Designing a minibinder against the aspartate carbamoyltransferase regulatory chain

Target sequence: MSKKEQHTTLQVPAIEHGTVIDHIPSHATLTVVKILSVLEDLVTIGINLSSHVMGRKGVVKIANRKLSPDEVAKIAIIAPRATLSIIESYEVVKKYTVTPPDVVEGIVRCVNPSCITNHETVRTRFSVAKAEDGGLRLRCAYCERAYDQEEIEIV

Starting binder: SLLDELVEFVLKAVKDGRIMIVEASEEDAEEVKKKIKKEGKKQGLDLDIEKLEDGILIVQPKPKN

Predicted complex (target, then binder):
């Protein structure tokens, strides 16, 4: 341990316990943070402004946080190739790729301007399926249009 | 833009008294720091922004004492 490293890095504590969400698309990184309701947690947001075109990934590190199954499901829609690492005593004790749910409600807006969900107070509902490219395909329960993950809007 | 969204998120969190850590390339971290400082001043926030080596920013409210 060097004195210089100790002096400059003591203000950025290592994660003794917590969760690391990695392989988040750059455009989705902040959405992941927002859905986790991490109001009191120490959060590190890793971003890459200059390389997002090349699929450069974001990362979110949350100290002392274990994600609920519902939170993991929401991340799986937003970042379906994301990996979660559970950290205990500074070690990764579990690491896995998220699994998307079959249906999502209230978090995806239908981009079809003619869809009734854009004209009435109706909670959205989408069925979710895996696409061959590893992304997701979502079908609106109201207008029945299907979208690639990149074509939808998260609310 | 991602930069604008990040800055807005960080400032909102710090306004609520939180400490926020951003990791980026050295070049990206400098750009983020400048924008946070500019926008924080516009919002009347008194911020402590520390840029460490390896592109790490620590953003927090300035202590009153």
């Amino acid at each position: 341990m060097s004195k210089k490293e100790q002096h400059t890095t003591l203000q950025v504590p290592a994660i003794e316990h917590g969760t690391v969400i990695d392989h988040i698309p750059s455009h989705a990184t902040l959405t992941v943070v927002k859905i986790l309701s991490v109001l009191e947690d120490l959060v590190t947001i890793g971003i890459n402004l200059s390389s997002h075109v090349m699929g450069r990934k974001g990362v979110v590190k949350i100290a002392n946080r274990k994600l609920s199954p519902d939170e993991v499901a929401k991340i799986a829609i937003i970042a379906p190739r994301a990996t979660l690492s559970i950290i205990e005593s500074y070690e990764v004790v579990k690491k896995y790729t998220v699994t998307p749910p079959d249906v999502v409600e209230g978090i995806v807006r239908c981009v079809n301007p003619s869809c009734i969900t854009n004209h009435e107070t109706v909670r959205t509902r989408f069925s979710v399926a895996k696409a061959e490219d590893g992304g997701l395909r979502l079908r609106c329960a109201y207008c029945e249009r299907a979208y690639d993950q990149e074509e939808i809007e998260i609310v | 833009s991602l930069l604008d969204e990040l800055v807005e998120f960080v400032l909102k969190a710090v306004k609520d008294g939180r400490i926020m850590i951003v990791e980026a390339s050295e070049e990206d971290a400098e750009e983020v720091k400048k924008k946070i400082k500019k926008e924080g001043k516009k919002q009347g926030l008194d911020l402590d922004i520390e840029k460490l080596e390896d592109g790490i920013l620590i953003v927090q409210p300035k202590p009153k004492n």

All structures and binding outcomes here are computed predictions, not measurements.

1. The starting binder is the first template, and this variant makes the substitutions L6F, F9D and E23A. Leu6 rests against target Leu30, Ile45 and Ile47, and Phe9 against target Val33, Lys34 and Ile45. Glu23 pairs through its backbone with target Ile45 and Ile47, touches Thr44 and forms a salt bridge with Lys61. Predicted affinity is far lower, with no reliable binding mode. Aspartate may suit the hydrophobic patch poorly, though any of the three could be responsible.

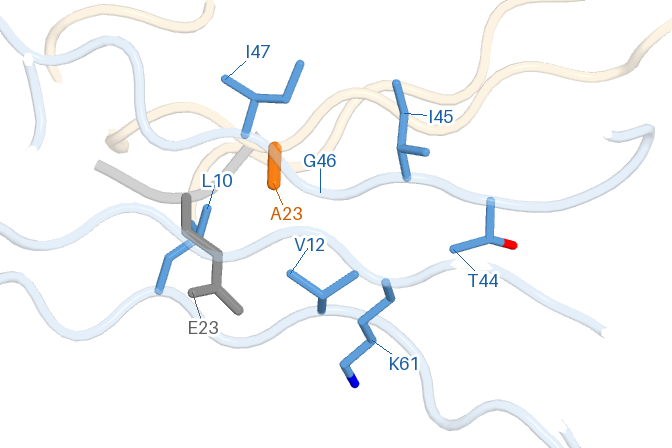
E23A near target Thr44, Ile45 and Lys61, with the old side chain gray, the new one orange and target residues blue. Only one of the repeated predictions is pictured each time, with dashes for its possible hydrogen bonds; only those that persist from model to model count as bonds in the text.

2. Next come E23I, D28P and E31N. Binder Asp28 touches target Leu49 and hydrogen-bonds to its backbone, while Glu31 only grazes it. The combination is predicted to be very damaging, and no convincing complex forms. Isoleucine cannot make a salt bridge, and proline may distort the binder's second helix.

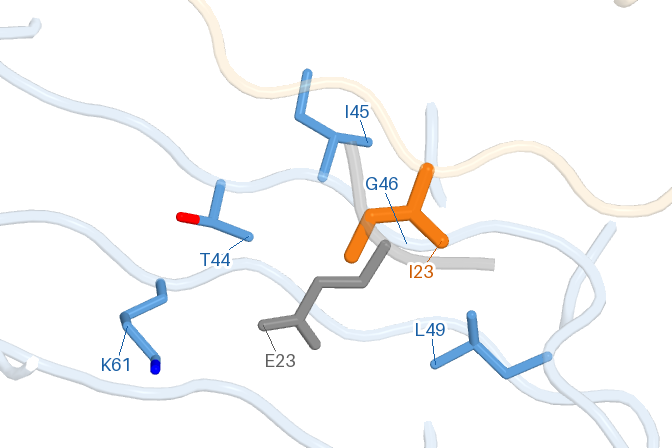
E23I beside target Thr44, Ile45 and Lys61.

3. E5S, D28Q and E53F again replace Asp28, along with Glu5, which brushes target Leu30, and Glu53, which has no stable contact. They are expected to hurt badly. The binder's placement becomes uncertain, perhaps because Asp28 is the only well-anchored residue of the three.

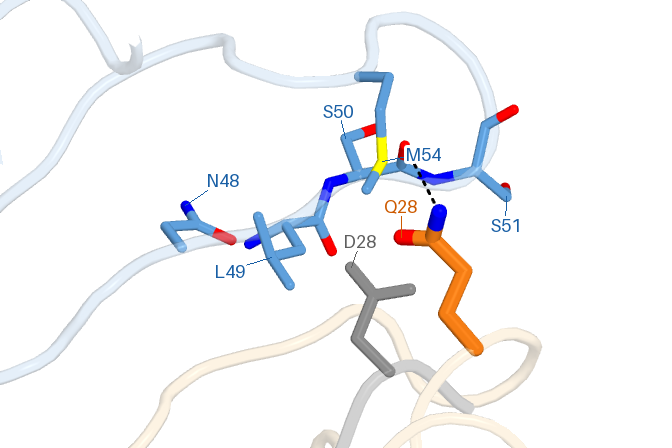
D28Q near target Asn48 and Leu49.

4. R18Q, E23L and E53D include binder Arg18, which hydrogen-bonds to the backbone of target Val38, Leu39 and Asp41. Predicted binding is greatly diminished, with no dependable pose. Polar anchors at both ends of the binder's first strand change together, which may be too much to lose.

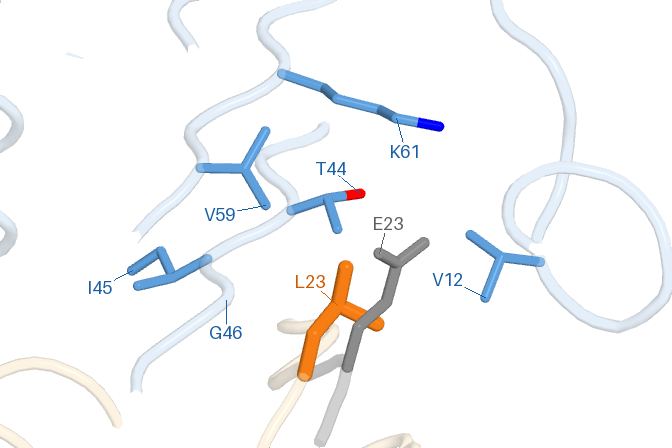
E23L near target Thr44, Ile45 and Lys61.

5. E23G removes the side chain that reaches target Lys61, and E50N replaces a hydrogen-bond partner of target Gln11. The modelled interaction gets much weaker. Gly23 keeps its backbone pairing, but Asn50 finds no lasting partner and the binder shifts. Leu2 and Leu3 leave target Leu49, and Ile21 loses its backbone bond to target Val43. Glycine's flexibility may loosen the strand.

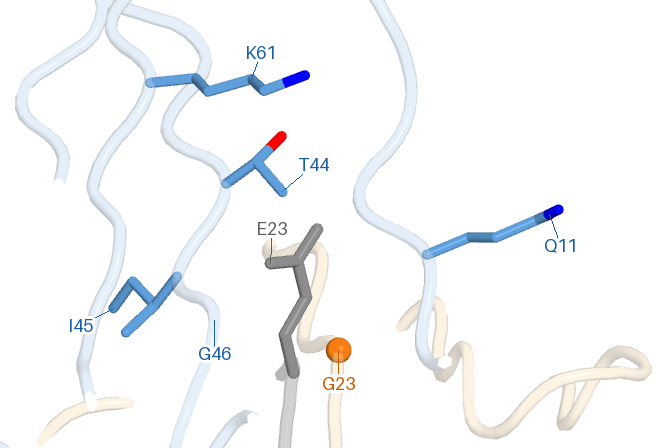
E23G alongside target Thr44, Ile45 and Lys61.

6. F9Y, M20I and K33E alter Phe9 on the hydrophobic patch, Met20 against target Ile45, and Lys33, which has no regular contact. This variant is predicted to be advantageous and becomes the template. Tyr9 holds target Val33 and Ile45 but not Lys34, Ile20 skims target Val43 and Ile45, and Glu33 stays uninvolved. Glu23 trades target Thr44 for Leu49, which Leu2 and Leu3 release. These contacts do not explain the gain, although isoleucine's preference for strands might contribute.

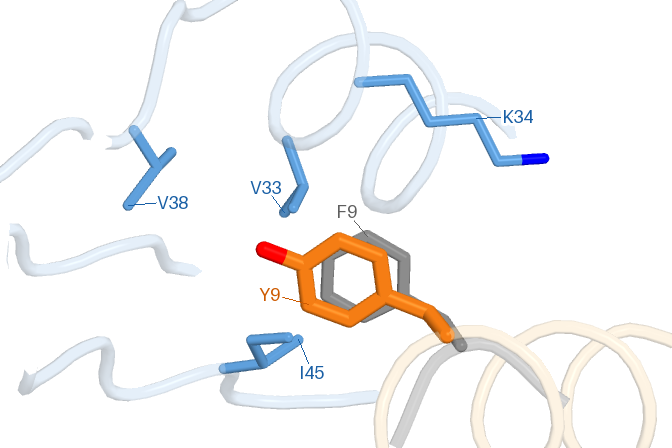
F9Y among target Val33, Lys34, Val38 and Ile45.

7. R18M, I21L and E23N all fall in or beside the binder's first strand. In the new template, Arg18 touches target Val38, Ile21 contacts target Pro13, Leu42 and Thr44 while pairing with Val43 and Ile45, and Glu23 retains its backbone pairing. Predicted affinity falls sharply, and no credible pose remains. Leucine and asparagine may support the strand less well.

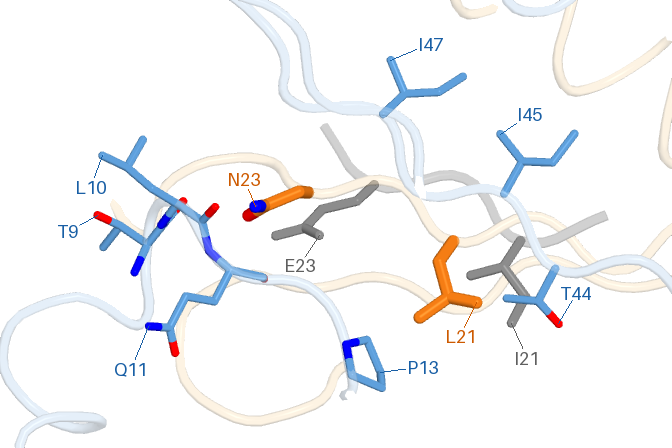
E23N and I21L near target Pro13, Thr44, Ile45 and Ile47.

8. L2S and A24R replace Leu2, which lies on target Leu30 and Ile47, and Ala24, which lightly touches target Ile47 and Leu49. The pair is predicted to be highly damaging, leaving the binding mode unresolved. Serine probably gives up hydrophobic burial, while arginine may crowd a small, nonpolar site.

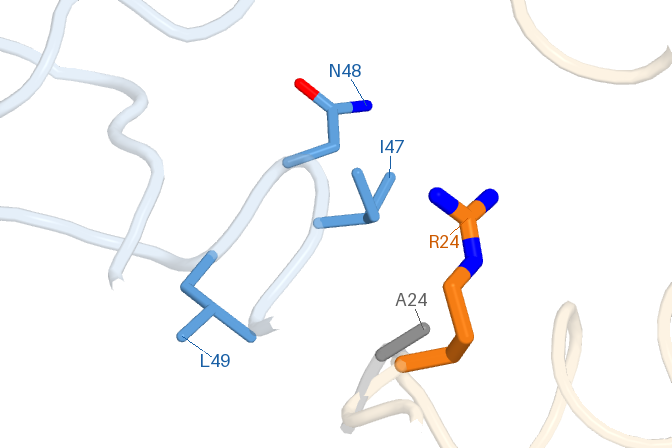
A24R, overlaid on the template's pose, near target Ile47, Asn48 and Leu49.

9. R18E, I21V and E23P return to the residues facing target Val38 and the target strand from Leu42 to Ile47. They are expected to hurt severely, and the binder has no reliable placement. Proline lacks the amide hydrogen used in strand pairing, and Glu18 might be repelled by target Glu40 and Asp41.

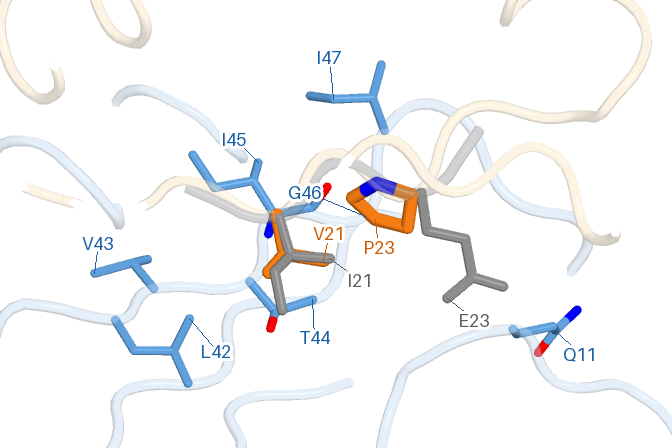
I21V and E23P, overlaid on the template's pose, along target Leu42 to Ile47.

10. L2F, R18K and I21V change the binder's contacts with target Leu30, Val38 and Thr44, among others. They are predicted to be tolerated, with little change, and the template stays. Phe2 still covers target Leu30 and Ile47, and Lys18 lies against target Leu39, Glu40 and Asp41. Val21 keeps the backbone pairing and touches target Val12 and Thr44. Each substitution preserves chemical character, and valine alone seems unlikely to explain variant 9.

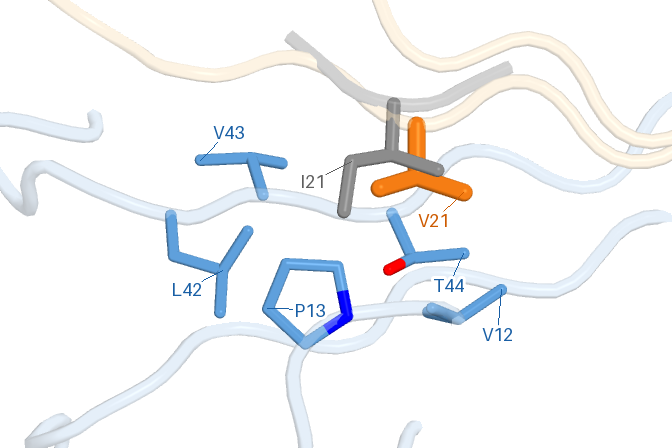
I21V near target Val12, Pro13, Leu42 and Thr44.

11. R18M and E23S replace Arg18, next to target Val38, and Glu23, paired with target Ile45 and Ile47. Predicted affinity is much lower, without a trustworthy complex. Losing the positive charge at 18, shortening residue 23, or both could account for this.

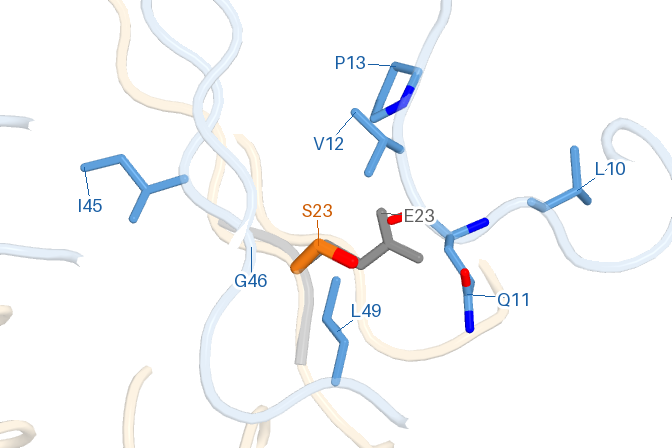
E23S, overlaid on the template's pose, near target Ile45, Gly46 and Leu49.

12. I21Y and D28L alter Ile21, at the centre of the paired strand, and Asp28, now just grazing target Asn48. The modelled interaction weakens greatly. Yet Tyr21 keeps the old contacts and adds target Val12, and Leu28 reaches target Ile47. Elsewhere, Leu2 loses target Ile47 and Ile19 loses target Leu42, so the new contacts may come at the cost of the neighbours' fit.

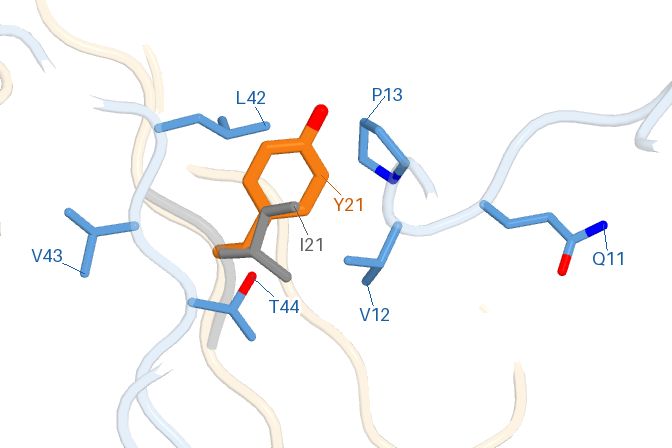
I21Y near target Val12, Pro13, Leu42 and Thr44.

13. L6V, Y9H and A24E affect the residues covering target Leu30, Val33, Ile45 and Ile47. They are predicted to diminish binding drastically, and no clear pose emerges. Valine is shorter and less suited to a helix, while histidine and glutamate bring polarity to a surface that probably prefers hydrocarbon.

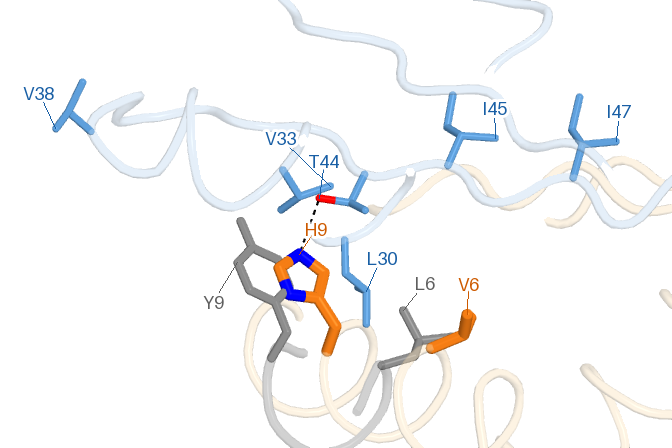
Y9H and L6V facing target Leu30, Val33, Ile45 and Ile47.

14. L2M and E23Q replace Leu2, on target Leu30 and Ile47, and the strand-pairing Glu23. Predicted affinity is about unchanged, so the template is kept. Met2 touches target Ser26 and Ile47, and Gln23 preserves the backbone pairing. A long polar side chain seems sufficient at 23, even without a charge.

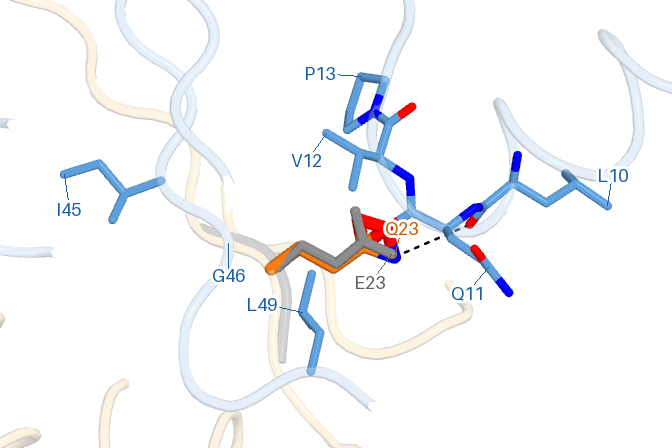
E23Q near target Ile45, Gly46 and Leu49.

15. E50Q and L52T lie in the binder's second strand, where neither residue has a persistent contact in the template. They are predicted to boost binding, and both are carried forward. Gln50 and Thr52 settle against target Leu10, Tyr9 gains a hydrogen bond to the backbone of target Val38, and Glu23 returns from target Leu49 to Thr44. Engaging the target's N-terminal segment probably helps, though neither substitution is tested alone.

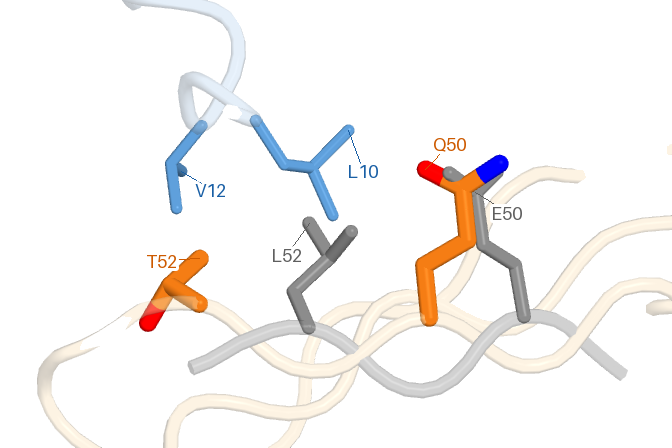
L52T and E50Q near target Leu10 and Val12.

16. I21T, Q50V and I56V change Ile21, now on target Val12, Leu42 and Thr44, Gln50 on target Leu10, and Ile56 on target Val12. The variant is predicted to be strongly damaging. Thr21 keeps its backbone pairing and target Thr44, Val50 only skims target Gln11, and Val56 loses contact. Binder Ser25 gains a backbone bond to target Ile47 and Glu27 a salt bridge to target Arg56, but Leu2, Tyr9 and Arg18 each lose an interaction. The smaller side chains probably leave target Leu10 and Val12 poorly covered.

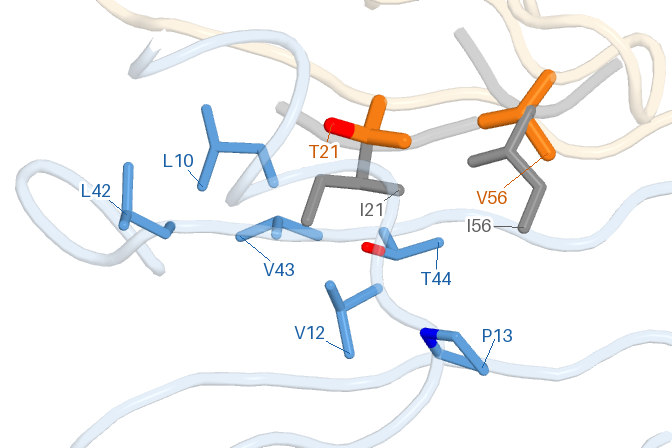
I21T and I56V near target Leu10, Val12, Leu42 and Thr44.

The best design is variant 15, carrying F9Y, M20I, K33E, E50Q and L52T. Its interface is modelled with confidence, and its predicted binding is far stronger than the starting binder's.

Final binder: SLLDELVEYVLKAVKDGRIIIVEASEEDAEEVEKKIKKEGKKQGLDLDIQKTEDGILIVQPKPKN

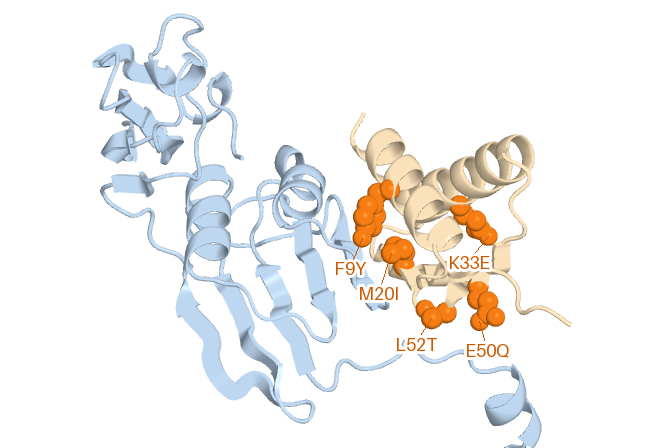
The final complex, with the target pale blue, the binder pale orange and side chains that differ from the start as orange spheres.

The predictions favor a binder strand, through residues 19, 21 and 23, that pairs with the target backbone from Asp41 to Ile47. Position 21 suits isoleucine or valine. Position 23 suits glutamine or glutamate, the latter reaching target Lys61 in the final model. Arginine or lysine at 18 complements the target loop from Val38 to Asp41.

They also favor hydrophobic cover for target Leu30, Val33, Ile45 and Ile47: leucine, methionine or phenylalanine at binder position 2, leucine at 6, tyrosine or phenylalanine at 9, and alanine at 24. Binder Gln50, Thr52, Ile56 and Ile58 extend the interface over target Leu10 and Val12.

The changes to avoid, by these predictions, are charged or small polar residues on the hydrophobic patch, short or nonpolar residues at 23, loss of the positive charge at 18, and replacement of Asp28. Because every variant combines substitutions, these preferences remain inferences.